The starting design was a 63-residue minibinder that laid its strands and one helix against a largely β-stranded face of its target, a DUF3455 domain-containing protein.

Target sequence: MFPSRTSSLDVIRAMRPGVQRQIAYRAALACAVLMLPFAANAADVTPPSLVPTGAQPFAVTTATGVQMYACEFDSAHRLGWVFQRPNATLYDDAGQVSIQHGAGPSWEAADGSRIVGKVIAQAPSANANSIPQLLLETHSTAEGSLSGVRFVQRLDTAGGTPPSAPCAREHQAGSSPYFARYIFLK

Starting binder: MSFKATAEPNPGSDTYTVIFRYEGKRLRQEFTEEEAEQMLELAQQLDDNDRRDRRRAAGAAGQ

Co-folded model of the target and the binder:
């Protein structure tokens, strides 16, 4: 039986303080009815090079998982970590599992819909030692809720760079945990 | 970026479930033991950076 390990990292903070647009309200002062704020979309924190024209956010998700690497020879016959594929779970705004993210890169929803992407732009992460933020152009490979998604943004990346320990054997596997926000746009 | 993370072993498996909070969400992912340790370390680094950034913002009038 392995003992539980508990991190003392109890502080939770939004990536930046958000400016929320509040619906103006004429209710009496004493018993204001709840407002439904329409949050500004994530475009105000997104590098401009990663914002596609003519597309609108369809889904916003938060990812946890790994970037998978393999130890391979380069053209100079030196071993190094070579990126292979992601393996990550994406959660919707309610915190429910929504999408599985894997090779291709691909995204697959629970209803079996699937899209595949190609990187068309990148920008540095704001987090040190982290994979870049990306814009991907996508197309559908199986029909469903993701059909018609044309772009995916990978934003707010943390971690995921190659393992810091040098790799020692051809085909040695390595993986690096990461976080990101994935925005799907139609 | 701030995180709270914990890891628990999965019975009958070599994997751990890491549970963490990020931007008001509670997230779960299974990792190998080594991956879970790395994830906890990443979460600690991000929380330390966030605390340092908040201290610098709060202390900008002094020093």
């Amino acid at each position: 039986m392995f003992p539980s390990r508990t991190s003392s990292l109890d502080v939770i903070r939004a990536m930046r303080p958000g400016v929320q647009r509040q619906i103006a309200y004429r209710a009496a002062l004493a018993c204001a009815v709840l407002m439904l704020p329409f949050a500004a979309n994530a475009a105000d924190v997104t590098p401009p090079s990663l914002v596609p024209t003519g597309a609108q956010p369809f889904a916003v998700t938060t990812a946890t998982g790994v970037q998978m690497y393999a130890c391979e020879f380069d053209s100079a016959h030196r071993l190094g970590w070579v990126f292979q594929r992601p393996n990550a779970t994406l959660y919707d705004d309610a915190g429910q599992v929504s999408i599985q993210h894997g090779a291709g890169p691909s995204w697959e929803a629970a209803d079996g819909s699937r899209i595949v992407g190609k990187v068309i732009a990148q920008a540095p992460s704001a987090n040190a030692n982290s994979i870049p933020q990306l814009l991907l152009e996508t197309h559908s490979t199986a029909e469903g809720s993701l059909s018609g998604v044309r772009f995916v943004q990978r934003l707010d990346t943390a971690g995921g760079t190659p393992p810091s320990a040098p790799c020692a054997r051809e085909h040695q596997a390595g993986s690096s945990p990461y976080f990101a926000r994935y925005i799907f746009l139609k | 970026m701030s995180f709270k993370a914990t890891a628990e072993p999965n019975p009958g498996s070599d994997t751990y479930t890491v549970i963490f909070r990020y931007e008001g969400k509670r997230l779960r992912q299974e990792f190998t033991e080594e991956e879970a340790e790395q994830m906890l370390e990443l979460a600690q680094q991000l929380d330390d950076n966030d605390r340092r950034d908040r201290r610098r913002a709060a202390g900008a009038a002094g020093q």

Every structure and outcome described here reflects a computed view of the interface, not a laboratory measurement.

The binder's third strand ran along the target, with Leu27, Gln29 and Phe31 covering the stretch from target Thr62 to Val66. Binder Phe3, Phe20, Met39, Leu42 and Leu46 gathered around target Phe179, and the helix also crossed target Pro177. Each mutant was made from the best binder so far, called the parent sequence. Residues belong to the binder unless assigned to the target.

## Gln29Ile + Met39Glu

Gln29, on the third strand, lay against target Thr64 and hydrogen-bonded to target Thr89, while Met39, on the helix, covered target Pro177 and Phe179. The mutant was predicted to underperform the starting design by a wide margin and was dropped. It could not be placed reliably on the target. Burying a carboxylate against two nonpolar rings is a plausible cost, although the loss of polar Gln29 may have contributed.

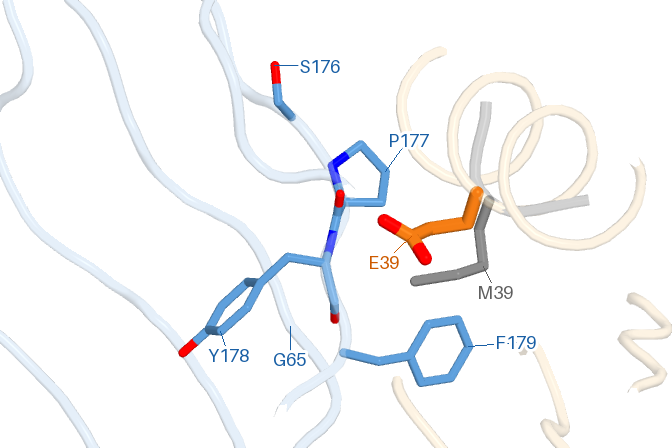
Met39Glu near target Pro177, Tyr178 and Phe179, with the old side chain gray, the new one orange and target residues blue. Only one of the repeated predictions is pictured each time, with dashes for its possible hydrogen bonds; the text follows the consensus of the predictions, so the two can differ.

## Lys4Tyr + Leu42Ile

Lys4, on the first strand, had no lasting target contact; Leu42, on the helix, met target Ala158, Gly159 and Phe179. Prediction classed the mutant as strongly affinity-enhancing, and it became the parent sequence. Tyr4 found no regular partner, while Ile42 exchanged target Phe179 for Pro177. The binder shifted, moving the Gln29 hydrogen bond from target Thr89 to Thr64. The β-branched isoleucine may have reseated the helix, and tyrosine suits a strand, but neither can be credited alone.

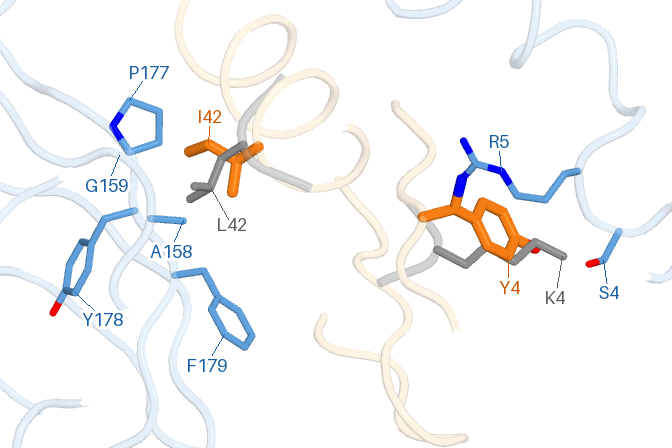
Lys4Tyr + Leu42Ile, with target Ala158, Gly159, Pro177 and Phe179.

## Phe3Leu + Leu46Ala

Phe3, in the opening loop, touched target Phe179, and helical Leu46 touched target Ala158 and Phe179. Our calculations indicated that the pair was roughly neutral toward complex formation, so the parent sequence stood. Leu3 kept its contact, whereas Ala46 only grazed target Asn127. Met1 moved onto target Asp156 and Phe179, perhaps making up for the lost packing.

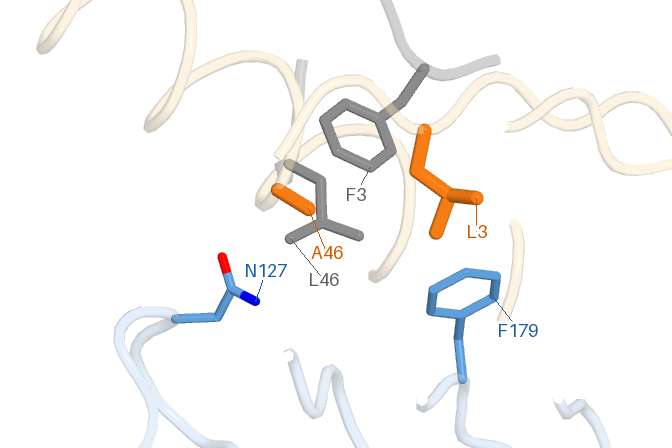
Phe3Leu + Leu46Ala, with target Asn127 and Phe179.

## Tyr4Asn + Phe31Val

Tyr4 had no settled partner, while Phe31, on the third strand, covered target Gly65 and Val66. Set against the parent sequence, the mutant was predicted to fare far worse and was discarded. Neither new residue engaged the target, and Ile42 lost target Ala158. Glycine leaves backbone exposed for a broad ring to cover, and valine was probably too short to reach it. Asparagine, a poor strand former, may have added to the damage.

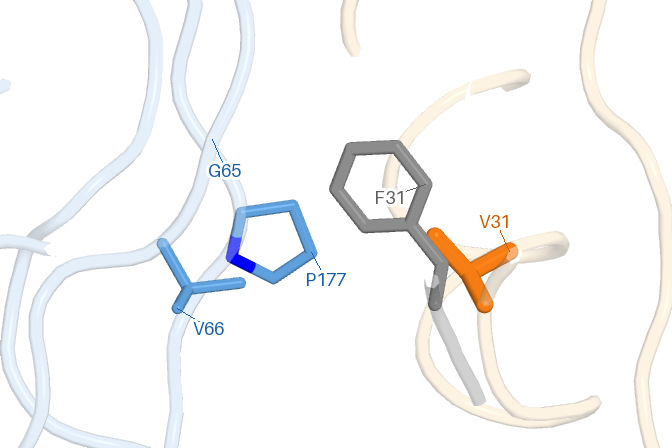
Phe31Val, with target Gly65, Val66 and Pro177.

## Phe3Leu + Phe20Leu + Asp53Gln

Phe3 and second-strand Phe20 both leaned on target Phe179, with Phe20 also meeting target Thr64; helical Asp53 had no consistent contact. The computed classification was affinity-enhancing, and all three mutations were carried forward. Leu3 retained target Phe179, Leu20 retained only target Thr64, and Gln53 stayed free. Met1 and Leu27 now reached target Phe179, and Leu27 added target Ala63. Smaller side chains may have let their neighbors settle closer, though no mutation was tested alone.

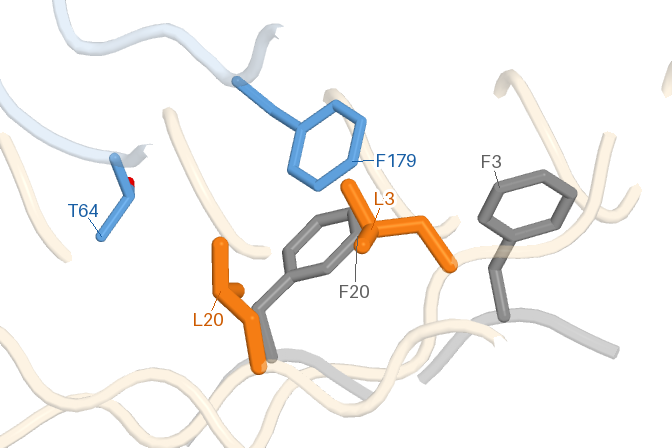
Phe3Leu + Phe20Leu, with target Thr64 and Phe179.

## Glu33Lys + Glu41Arg

Neither of these helical glutamates made a persistent contact with the target. By our calculations, reversing both charges was about neutral toward complex formation, and the mutant was not kept. Lys33 and Arg41 remained unengaged, suggesting that charge mattered little at these sites.

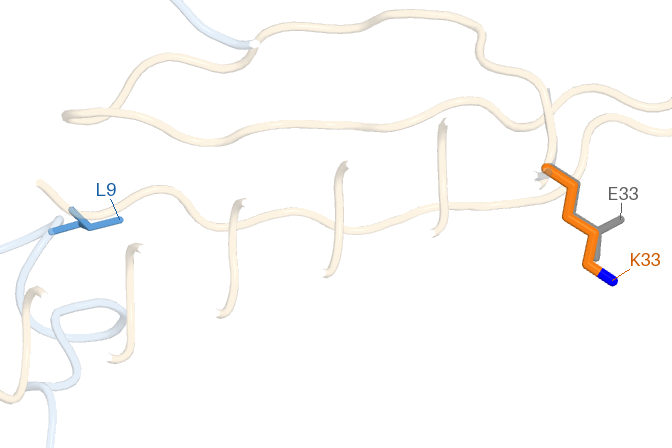
Glu33Lys, with target Leu9.

## Ala7Ile + Arg28Ile

Ala7, on the first strand, lay outside the interface, while third-strand Arg28 formed a backbone hydrogen bond to target Tyr91. The mutant was predicted to underperform the parent sequence and was set aside. Ile28 preserved that bond, which needs no particular side chain, and Ile7 gained no partner. The binder shifted, but its contacts do not explain the decline.

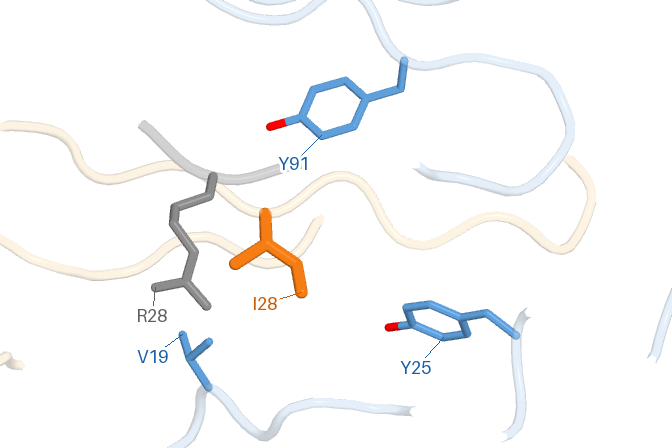
Arg28Ile, with target Val19, Tyr25 and Tyr91.

## Tyr4Arg + Phe31Tyr + Glu41Ala

In the parent sequence, Tyr4 brushed target Arg16 and Pro17, Phe31 covered target Gly65, Val66 and Pro177, and Glu41 was free. The mutant was modelled as essentially affinity-neutral and was not adopted. Tyr31 kept the ring's packing and added hydrogen bonds to target Thr64 and the backbone of target Gly65. Arg4 and Ala41 had no stable partners, and Leu27 lost target Phe179. The new bonds may only have repaid the cost of stripping water from the polar groups.

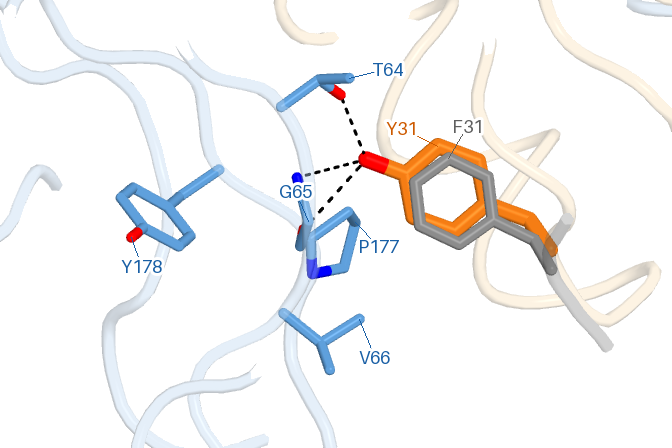
Phe31Tyr, with target Thr64, Gly65, Val66 and Pro177.

## Leu27Ile + Glu33Leu + Arg54Met

Leu27, on the third strand, nestled among target Thr62, Ala63, Thr64, Tyr91 and Phe179; helical Glu33 and Arg54 were unengaged. Our calculations indicated little effect on complex formation, leaving the parent sequence in place. Ile27 met the same residues, Leu33 stayed free, and Met54 skimmed target Ile23 and Arg26. The site around position 27 apparently accepted either aliphatic isomer.

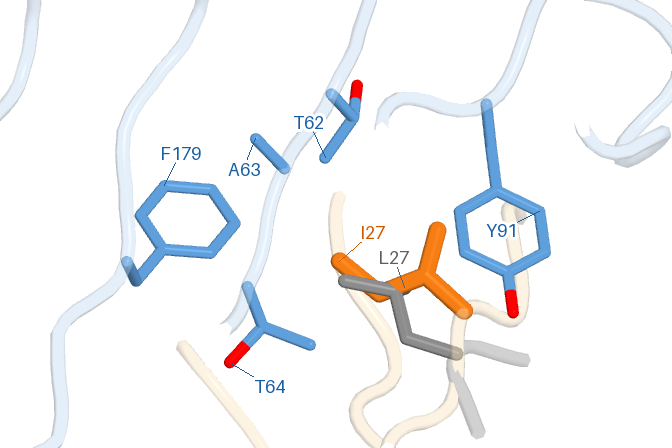
Leu27Ile, with target Thr62, Ala63, Thr64, Tyr91 and Phe179.

## Ala7Ile + Gln29Ala + Arg54Asp

Gln29 rested on target Thr64 and Gly65 and hydrogen-bonded to target Thr89, whereas Ala7 and Arg54 lacked regular partners. The mutant's predicted standing was far below the parent sequence, and it was dropped. Ala29 scarcely reached target Thr64, and Ile7 and Asp54 stayed unengaged. Met1 and Leu3 lost target Phe179, while Leu20 moved onto it from target Thr64. Shortening residue 29 probably loosened the strand's fit, but Ala7Ile, present in an earlier decline too, may share the blame.

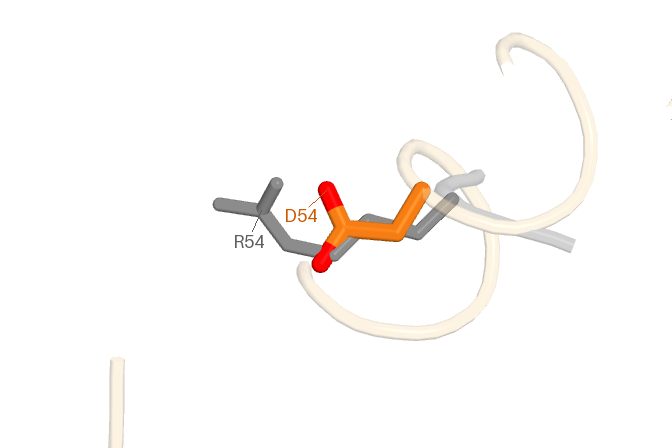
Arg54Asp, with no target residue near enough to be drawn.

## Tyr4Lys + Gln29Thr

Tyr4 lightly touched target Arg16 and Pro17, and Gln29 spanned target Thr64, Gly65 and Thr89. The predicted class was approximately affinity-neutral, so the parent sequence was retained. Lys4 had no lasting contact, and Thr29 packed against target Thr64 alone. The bond to target Thr89 thus seemed dispensable, as did tyrosine at position 4 in this setting.

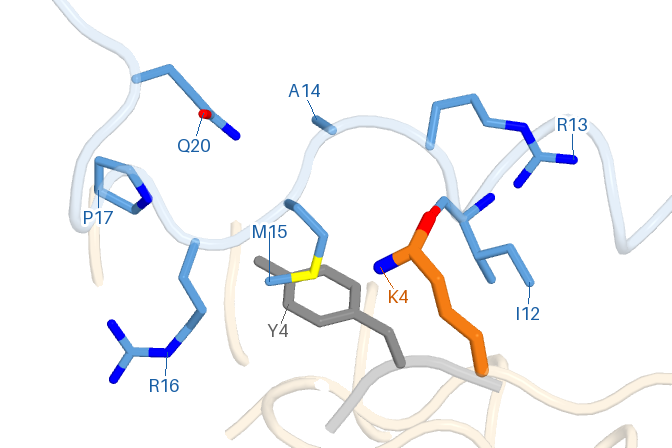
Tyr4Lys, with target Ile12 through Pro17 and Gln20.

## Ile42Asp + Asp50Tyr

Ile42 sat on target Ala158, Gly159 and Pro177, while Asp50, farther along the helix, was free. Our calculations indicated that these mutations strongly disfavored complex formation, and they were rejected. The binder took up a different position, with Asp42 only grazing target Pro177 and Tyr50 lying against target Leu9 and Ile12. The nonpolar patch probably offered a short, charged side chain nothing in return for its lost water, though Tyr50 may also have drawn the binder away.

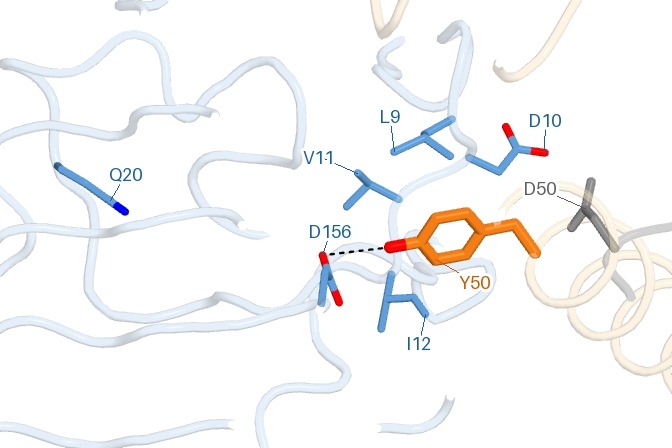
Asp50Tyr, with target Leu9, Ile12 and Asp156.

## Glu37Val + Arg51Tyr

Glu37 and Arg51 both lay on the helix without sustained target contacts. The mutant was predicted roughly to match the parent sequence and did not replace it. Val37 remained free, and Tyr51 reached target Gln22. That contact lay outside the main site and apparently added little.

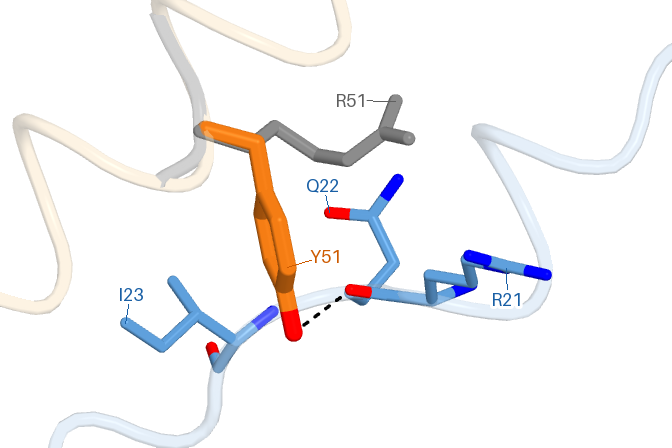
Arg51Tyr, with target Arg21, Gln22 and Ile23.

## Tyr4Arg + Leu27Ile + Arg54Asp

Tyr4 skimmed target Arg16 and Pro17, Leu27 occupied its site beside target Tyr91 and Phe179, and Arg54 had no fixed partner. Computation classed the mutant as about affinity-neutral, and it was not kept. Ile27 again reproduced the leucine's contacts, while Arg4 and Asp54 were unengaged. This tolerance makes Arg54Asp a less likely cause of the large loss in Ala7Ile + Gln29Ala + Arg54Asp.

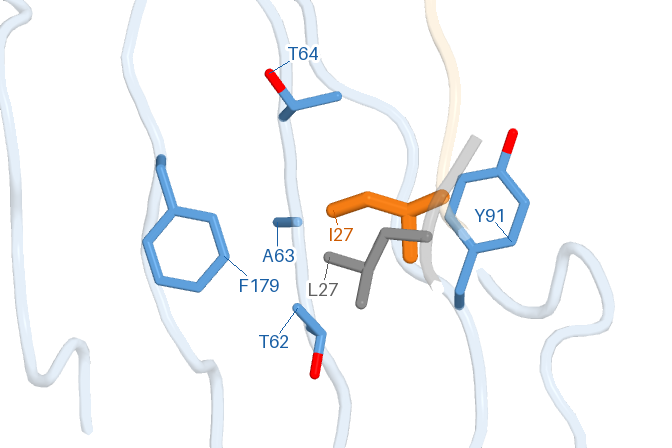
Leu27Ile among target Thr62, Thr64, Tyr91 and Phe179.

## Ala5Ile + Arg26Pro + Glu41Arg

Arg26, on the third strand, made glancing contact with target Tyr91 and Gly95; first-strand Ala5 and helical Glu41 had no regular partners. In our calculations the combination greatly disfavored complex formation, and it was discarded. The binder sat differently, although Pro26 kept the same faint contacts, Ile5 merely brushed target Val11 and Ile12, and Arg41 stayed free. Proline lacks an amide hydrogen and may have distorted the strand carrying Leu27, while added bulk at position 5 could also have disturbed the fold.

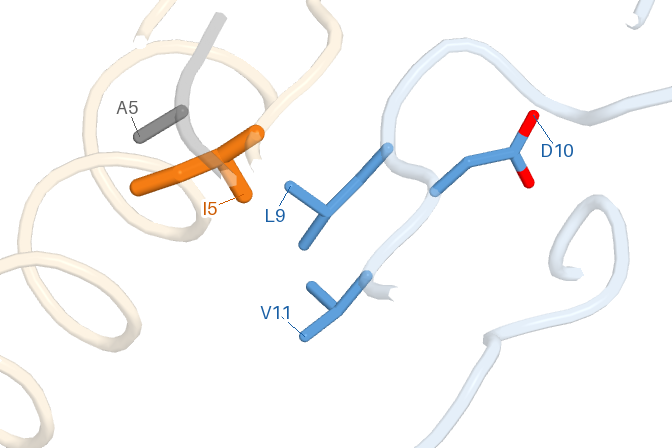
Ala5Ile, with target Leu9, Asp10 and Val11.

## Gln29His + Leu40Arg + Ile42Leu

Gln29 met target Thr64, Gly65 and Thr89, Ile42 covered target Ala158, Gly159 and Pro177, and helical Leu40 was unengaged. The mutant was predicted to stand about level with the parent sequence, which was retained. His29 hydrogen-bonded to target Thr89 and the backbone of target Thr64, and extended its packing to target Asn87 and Ala88. Leu42 lost target Pro177, and Arg40 found no partner. Gains at position 29 may have offset a loss at 42, or both changes may simply have been mild.

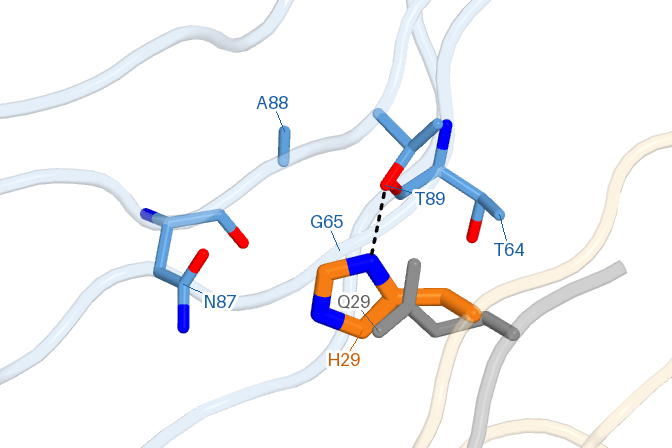
Gln29His, with target Thr64, Gly65, Asn87, Ala88 and Thr89.

## Leu27Gln + Gln44Arg

Leu27 bridged target Thr62, Ala63, Thr64, Tyr91 and Phe179, while helical Gln44 had no persistent contact in the parent sequence. Prediction classed the mutant as strongly affinity-reducing, and it was dropped. Gln27 hydrogen-bonded to target Thr62 but packed only against target Tyr91; Arg44 stayed free, and Phe31 lost target Gly65. The new polar bond probably could not replace the broad nonpolar packing supplied by leucine or isoleucine.

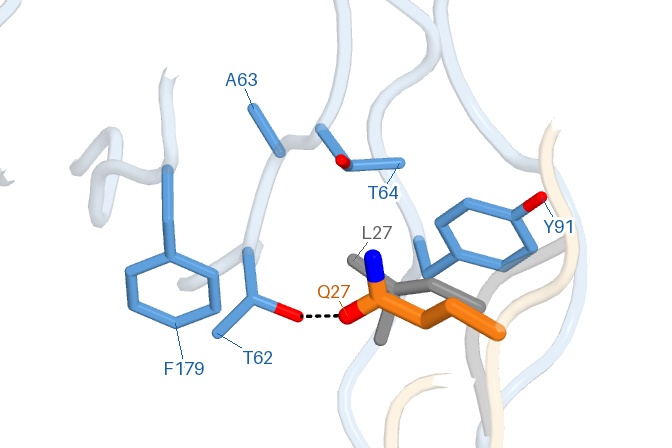
Leu27Gln, with target Thr62, Ala63, Thr64, Tyr91 and Phe179.

## Lys25Ile + Leu46Ala

Lys25, on the third strand, lay against target Asp93, and Leu46 against target Asn127 and Ala158. Our calculations indicated that the pair favored complex formation, and the mutant became the parent sequence. Ile25 still packed against target Asp93, so that contact needed no positive charge. Ala46 only brushed the leucine's former partners, while Asn49 gained a hydrogen bond to the backbone of target Ala126. Isoleucine may have steadied the strand as alanine let the helix resettle. Leu46Ala had also appeared in a neutral mutant, so the credit remains unassigned.

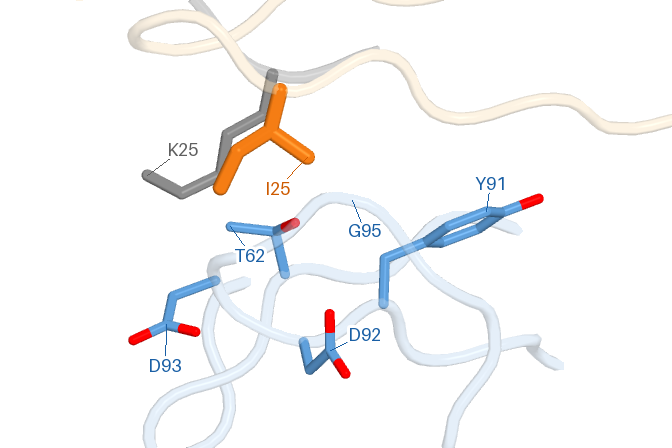
Lys25Ile, with target Tyr91, Asp92, Asp93 and Gly95.

## The best design and what the target favored

The best design overall carried Phe3Leu + Lys4Tyr + Phe20Leu + Lys25Ile + Leu42Ile + Leu46Ala + Asp53Gln. It was predicted to outperform the starting design by a wide margin, with a confidently modelled interface.

Final binder: MSLYATAEPNPGSDTYTVILRYEGIRLRQEFTEEEAEQMLEIAQQADDNDRRQRRRAAGAAGQ

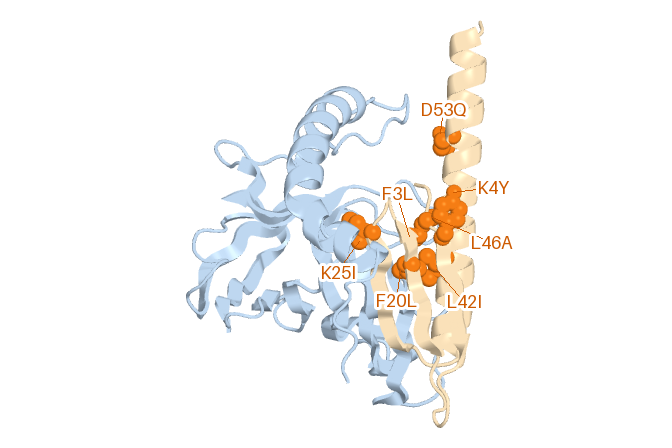
The whole final complex, with the target pale blue, the binder pale orange and side chains that differ from the start as orange spheres.

The predictions favored a largely nonpolar interface built on the binder's third strand. Position 27 did best with leucine or isoleucine between target Thr62, Tyr91 and Phe179, and position 31 with an aromatic ring over target Gly65 and Val66. Position 29 accepted glutamine, threonine or histidine, all polar and large enough to reach target Thr64, while residue 28 held target Tyr91 through a backbone bond.

Around this strand, the favored arrangement placed Met1, Leu3 and Tyr22 on target Phe179, Leu20 on target Thr64 and Ile25 beside target Asp93. On the helix, hydrophobic Met39 and Ile42 covered target Pro177, Glu35 hydrogen-bonded to target Ser175, and alanine sufficed at position 46.

The predictions disfavored mutants with an acid at 39 or 42, a polar residue at 27, alanine or isoleucine at 29, a small side chain at 31, proline in the third strand, or isoleucine in place of the first-strand alanines, although each came with other mutations. Charge changes at helix positions away from the target, and extra peripheral contacts, generally made little predicted difference. Well-fitted packing around target Thr64, Pro177 and Phe179 appeared to matter most.